A minibinder against a Branchiostoma TNF receptor-like protein

The starting design was a helical minibinder of 92 residues that sat with its first, second and fourth helices against its target, tumor necrosis factor receptor superfamily member 10A-like from Branchiostoma. Every structure and verdict here came from computed predictions of the interface, with no experiment behind them.

Target sequence: MEENEEKADVQKYFDKVINEVSHKWDDLARKLGFNENNIKGIKTDQPDQDHRCREVLDRWRNREGRKATLQVLKQALINIDEQATAESLEGA

Starting binder sequence: SLEEKLLEEELNEIRRILLPLYRIFARIVKKNGLTEDEARKMFKQAQAGDDVQWAEEYIKNFSPEDQEIVRKLLRLVIILTKRLRKIKELLQ

Structure prediction before any mutation:
Amino acid sequence: MEENEEKADVQKYFDKVINEVSHKWDDLARKLGFNENNIKGIKTDQPDQDHRCREVLDRWRNREGRKATLQVLKQALINIDEQATAESLEGA
Amino acid sequence: SLEEKLLEEELNEIRRILLPLYRIFARIVKKNGLTEDEARKMFKQAQAGDDVQWAEEYIKNFSPEDQEIVRKLLRLVIILTKRLRKIKELLQ
């Protein structure tokens, strides 16, 4: 089923994630596979937590392509203890 | 170390409990007329706090049974989240 569907673009959930968890942008980045050098660069280059969170999500989506799925994003949110946000993404 | 591995196991166990705990909580409050956003805000407020008194305004029109279930669920969220924060501090 999911193999043959037009891609479900996870990007549509990014605004909600930023709105709710941007204060944990670095923890989210770690769970999405960013190392500390990546995180330091984003912190230096982006002016605030909202822009940093968006940069993390954008880089993750661009790096992973079709593997940047809703399920991976939800698991990352669960792993930073944002279970409620993770669960809400399916209802969007 | 063995101590760190045991703490990591407990952390993961708490995370495995919190997700279904949110799902049960959200189902009950939405059944009683609250929105997904309100359920999420309540759950996150319990994760940030020490008591459930604030919830009384949200649940005052629920059935008495559902009020008590929600109070118990929110108290459990508080307990688990406090332990989870302590584990994270110890693993730092």

On binder helix 1, R15 met target N79 and D81, while L18, L19 and Y22 covered target I78, Q83, A84 and E87, and R23 paired with that same glutamate. On helix 2, R40 and F43 rested on target A84, and R40 and K44 formed salt bridges with target E20 and E82, respectively. Helix 4 brought L84 and K88 to target D81. Each mutant was made from the current lead, the best design so far, and judged against it.

L18Y/Y22F/F43L was a far poorer predicted binder than the start. The original side chains had covered target Q83, A84 and E87. The mutations added bulk at 18, removed a hydroxyl at 22 and removed a ring at 43, perhaps spoiling the fit, but no reliable complex emerged to show how.

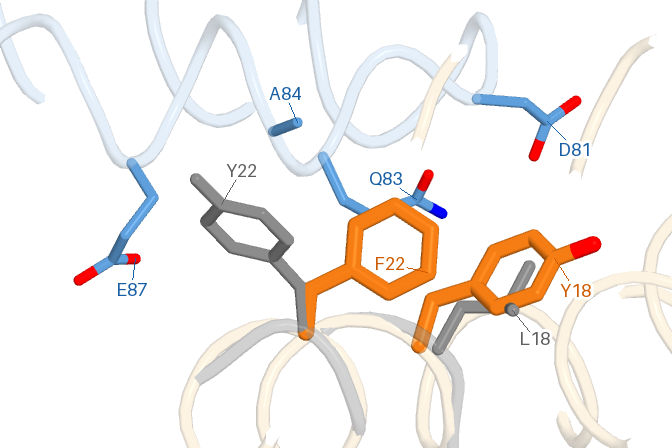
L18Y and Y22F are overlaid on the starting pose near target Q83, A84 and E87, with old side chains gray, new ones orange and target residues blue. Throughout, dashed lines are the polar contacts of just the one model drawn; the discussion ignores those that don't recur across predictions.

R40E/K44R underperformed badly in silico and could not be placed with confidence. Binder R40 had paired with target E20, so a glutamate there probably traded attraction for repulsion. Arginine at 44 kept the charge that had served target E82, though in a larger group, and its effect could not be separated.

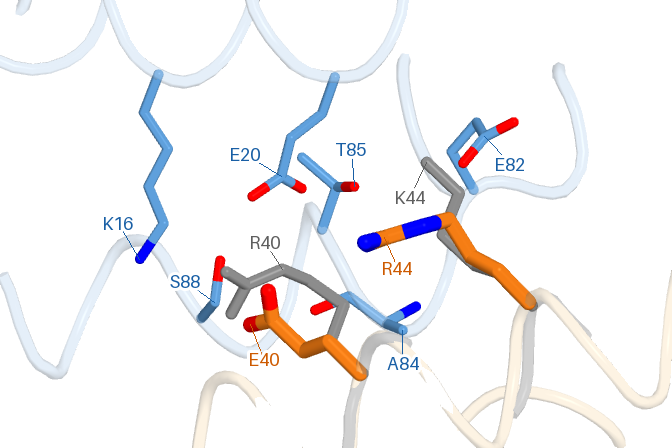
R40E and K44R are laid onto the starting pose beside target K16, E20 and E82.

R40Y alone was also a much poorer predicted binder, with no dependable pose. Tyrosine removed a positive charge from beside target K16, but gave up the salt bridge to E20. Its rigid ring may have been too bulky for the space by target A84 and S88.

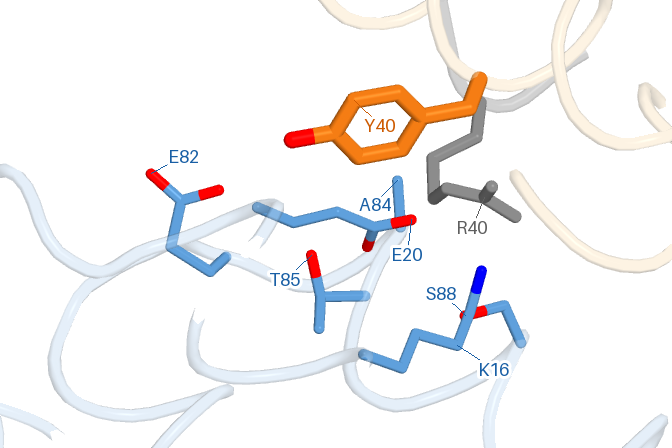
R40Y is shown among target K16, E20, A84 and S88.

Y22L/Q47R underperformed by a wide margin in silico. Binder Y22 had lain across target A84 and E87, whereas Q47 only grazed target D81 and Q83. Either the lost aromatic surface or the long new arginine could have been responsible, and the placement was too uncertain to say.

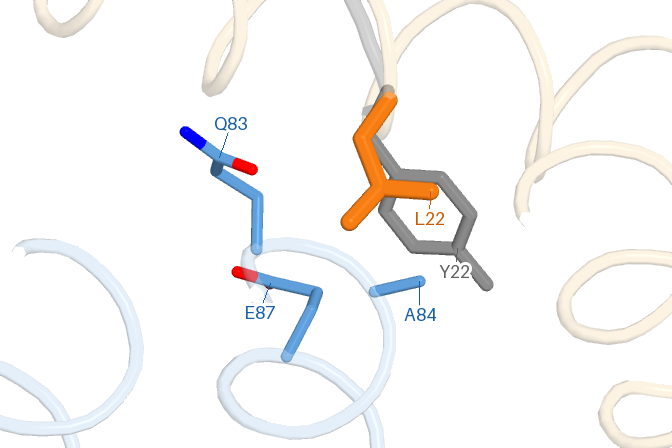
Y22L is overlaid on the starting pose by target Q83, A84 and E87.

E36S/L84Y/K88Y gave a far poorer predicted binder that found no convincing position on the target. Binder E36 had merely brushed target S88, but L84 and K88 had supplied packing and a salt bridge to target D81. Two tyrosines plausibly crowded that aspartate while depriving it of a positive partner.

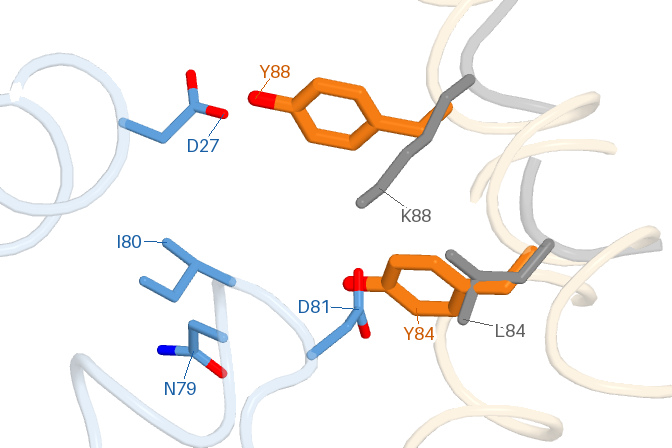
L84Y and K88Y appear on the starting pose near target N79, I80 and D81.

R15K/Y22F/K88E heavily underperformed in silico, again without a trustworthy pose. Binder R15 and K88 had both paired with target D81. Lysine at 15 offered less reach and fewer hydrogen bond donors, and glutamate at 88 probably repelled the aspartate. The lost hydroxyl at 22 may also have mattered.

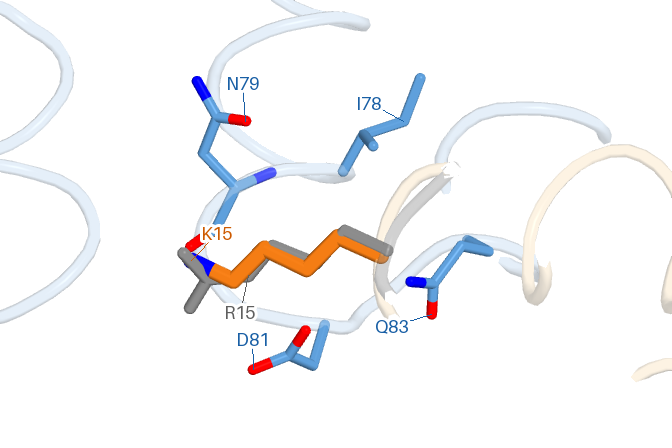
R15K is laid onto the starting pose beside target N79, D81 and Q83.

R40V was a far better predicted binder and became the current lead. Valine kept the packing on target A84, while dropping the contacts with E20 and S88 and the like charge near K16. Binder D37 now formed a salt bridge with target K16, although it also lay near the acidic E20. Since glutamate and tyrosine had both failed here, removing the positive charge was evidently not enough. The position seemed to suit a compact, nonpolar side chain against the alanine.

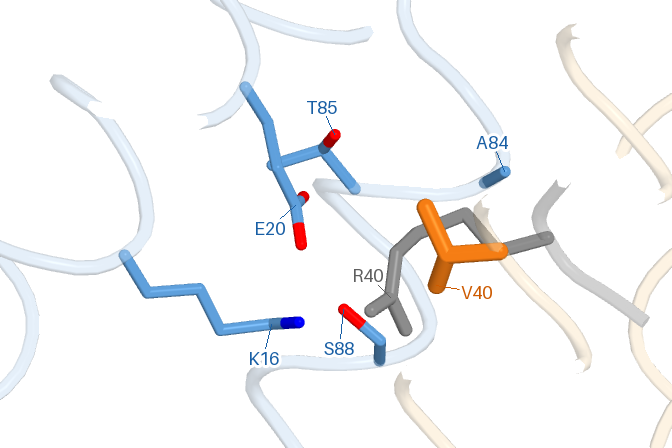
R40V is shown with target K16, E20, A84 and S88.

E65K/L84I performed about the same as the current lead in silico and was not kept. Binder position 65 had no lasting contact with the target with either charge. Isoleucine at 84 rested against target D81 just as its isomer leucine had.

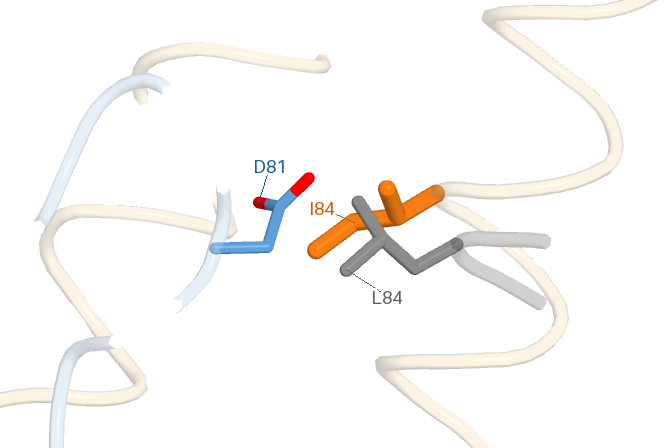
L84I is shown next to target D81.

F43H/K44Y was a much poorer predicted binder, and its pose was unresolved. Histidine put a more polar ring where binder F43 had covered target A84. Tyrosine replaced a lysine that had both hydrogen bonded to the backbone of target E20 and paired with E82. Either loss could have been costly.

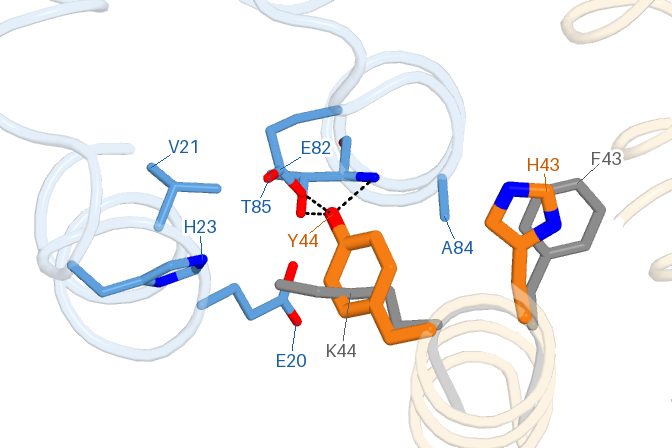
F43H and K44Y appear with target E20, E82 and A84.

L18M/V40I/K44L greatly underperformed in silico, leaving no reliable complex to inspect. The changes facing target Q83 and A84 were chemically modest, but leucine at 44 could make neither of lysine's polar contacts with target E20 and E82. That was the likeliest cause, though extra bulk at 40 could have contributed.

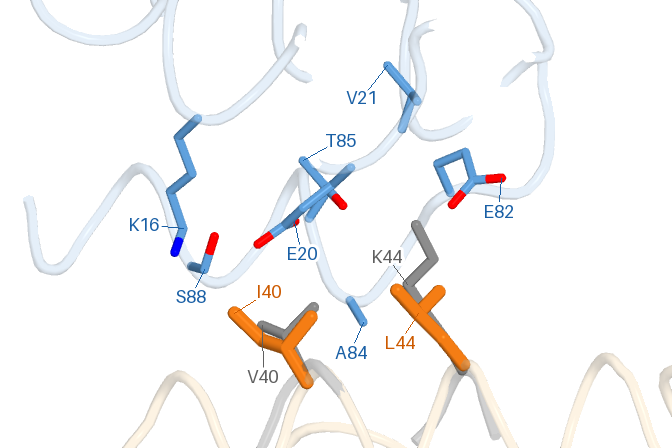
V40I and K44L are drawn near target E20, E82 and A84.

T81S/K86E outperformed the current lead in silico, and both mutations were carried forward with R40V. Neither of these helix 4 positions touched the target steadily, before or after. Elsewhere, binder Q47 gained hydrogen bonds to target Q83 and the backbone of D81. A small shift in how the helices settled might explain this, but neither mutation could be credited alone.

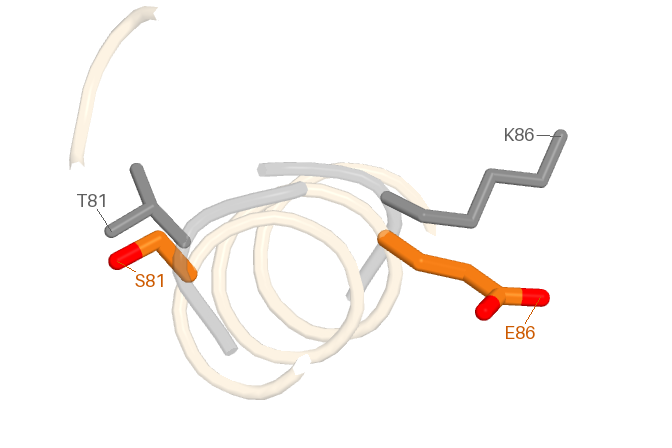
T81S and K86E are shown with no target residue near enough to draw.

L18D/K44R/Q47N was a far poorer predicted binder with no credible placement. Aspartate put a charge where binder L18 had leaned on target Q83, and asparagine may have been too short for Q47's hydrogen bonds to target D81 and Q83. Arginine at 44 again came with other mutations, so its own effect remained unknown.

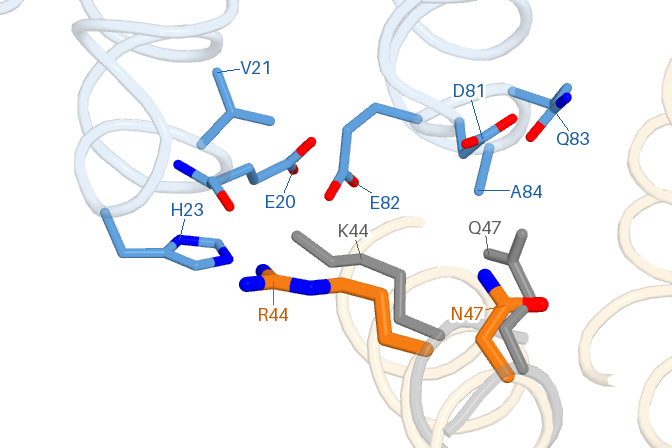
K44R and Q47N are overlaid on the earlier pose near target E20, D81, E82 and Q83.

R23Y underperformed in silico. Arginine had lain along target E87 and formed a salt bridge with it, whereas tyrosine hardly reached it. Binder L19 lost its own contact with that glutamate too. This single mutation suggested that a long, positive side chain helped hold helix 1 against the target.

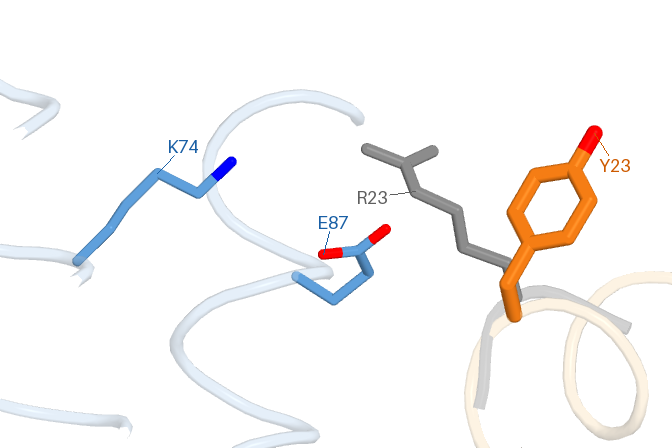
R23Y is shown beside target K74 and E87.

R16Q/L76M/L84I was a better predicted binder and became the current lead. Binder Q16 now lightly brushed target I78, position 76 still made no steady contact, and I84 kept the packing on target D81. The backbone of binder R15 also gained a hydrogen bond to target Q83. Because L84I had made no difference alongside E65K, the other mutations may have mattered more, but none was tested alone.

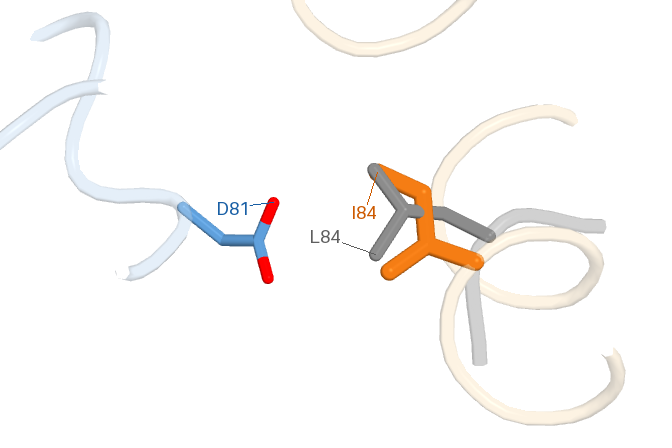
L84I is drawn against target D81.

E13R/E36K/I78V came out about level in silico and was set aside. Binder positions 13 and 78 stayed out of the interface. Lysine at 36 kept the packing on target S88, added a hydrogen bond to its backbone and reached A92, whose backbone also bonded to binder Y22 and K30. These additions brought no clear benefit, perhaps because A92 was the target chain's terminal residue and likely mobile.

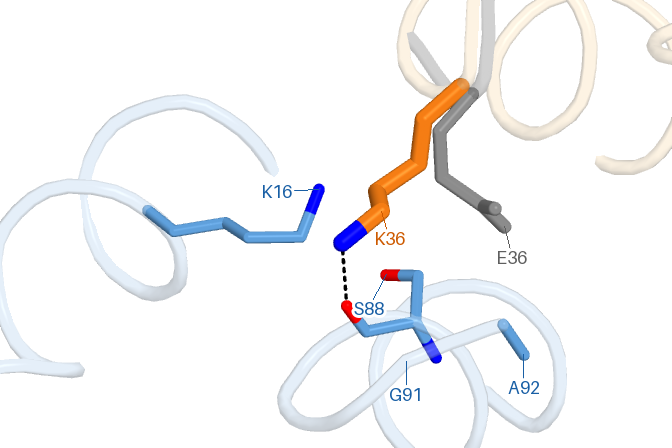
E36K appears with target K16, S88, G91 and A92.

L18A/D37K/Q47T underperformed severely in silico. Alanine at 18 still touched target Q83, but the other two positions lost their hold. Reversing the charge at binder 37 removed the salt bridge with target K16, and the shorter threonine at 47 lost the hydrogen bonds to target D81 and Q83. Together, those polar losses probably explained much of the drop.

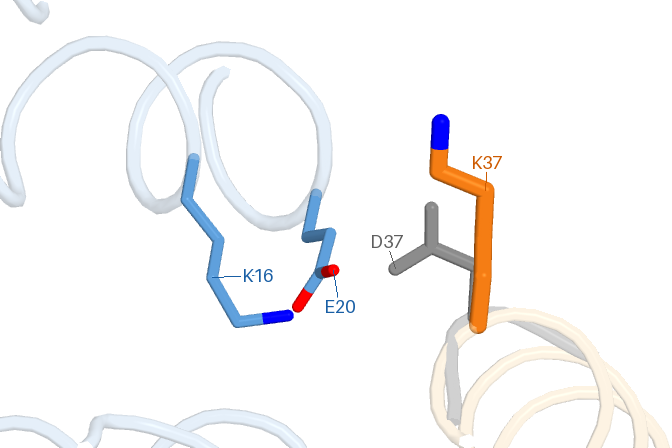
D37K is shown near target K16 and E20.

R15T/Y22V/E36H made a much poorer predicted binder that could not be positioned reliably. The side chain of binder R15 had engaged target N79 and D81, and Y22 had spanned target A84 and E87. Short, branched replacements probably could not reach as far, and they also tend to suit helices less well. The effect of histidine at 36, by target S88, was unclear.

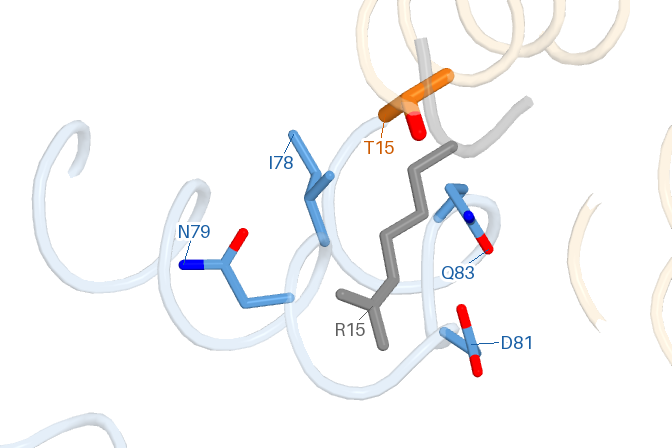
R15T is drawn with target I78, N79, D81 and Q83.

K5A/R27P was neither a better nor a poorer predicted binder, so the current lead stayed. Neither helix 1 position made sustained contact with the target in either form. Proline usually disturbs a helix, however, so this tie was weak evidence that a real protein would tolerate it.

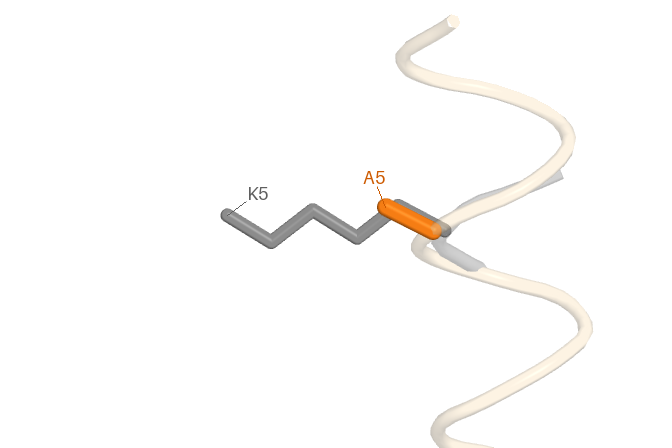
K5A is shown with no target residue within drawing range.

Y22M/Q47S/K88Y fell far short of the current lead in silico. Methionine still covered target A84 and E87, but serine at 47 lost the hydrogen bonds to target D81 and Q83. Tyrosine at 88 exchanged the salt bridge with target D81 for packing and a hydrogen bond, and the backbone of binder R15 let go of target Q83. A weakened polar network seemed the likeliest explanation.

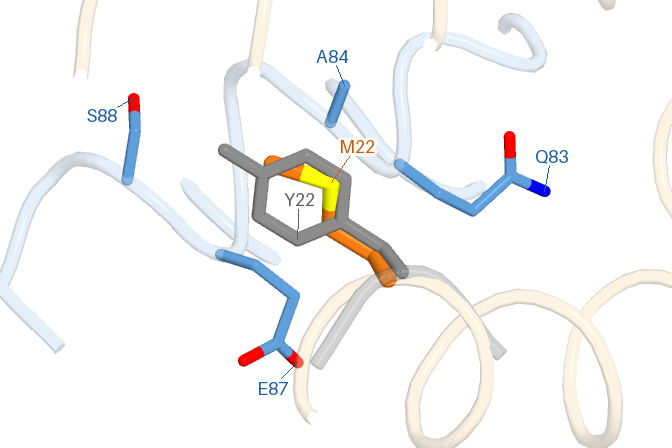
Y22M appears beside target Q83, A84, E87 and S88.

The best design overall carried R16Q/R40V/L76M/T81S/L84I/K86E. It was a far better predicted binder than the start, with a confidently modelled interface.

Final binder sequence: SLEEKLLEEELNEIRQILLPLYRIFARIVKKNGLTEDEAVKMFKQAQAGDDVQWAEEYIKNFSPEDQEIVRKLLRMVIILSKRIREIKELLQ

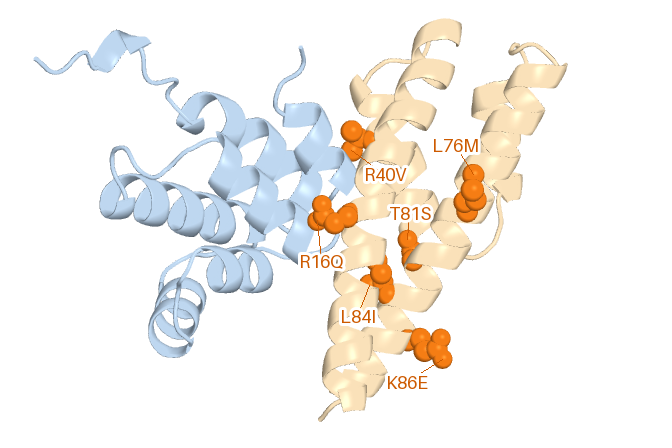
The whole final complex is shown with the target pale blue, the binder pale orange and the side chains that differ from the start as orange spheres.

Taken together, the predictions favored nonpolar packing around target A84 and its neighbors, bordered by matched charges. Binder L18, L19, Y22, V40 and F43 supplied that packing. The clearest evidence concerned position 40, where compact valine did far better than arginine and tyrosine did far worse. At binder 84, either leucine or isoleucine appeared acceptable.

Around that patch, the predictions favored long, positive binder side chains facing the target's acids: R15 and K88 at D81, K44 at E82, and R23 at E87. They also favored an acidic binder D37 opposite target K16, and a glutamine at 47 long enough to hydrogen bond to target D81 and Q83. Of these, only position 23 was tested alone, so the other preferences were inferred from contacts and combined mutations. The changes to avoid, by these predictions, were removing or reversing those charges, shortening the side chains that reached the target's D81 to Q83 stretch, and placing a bulky ring at binder position 40.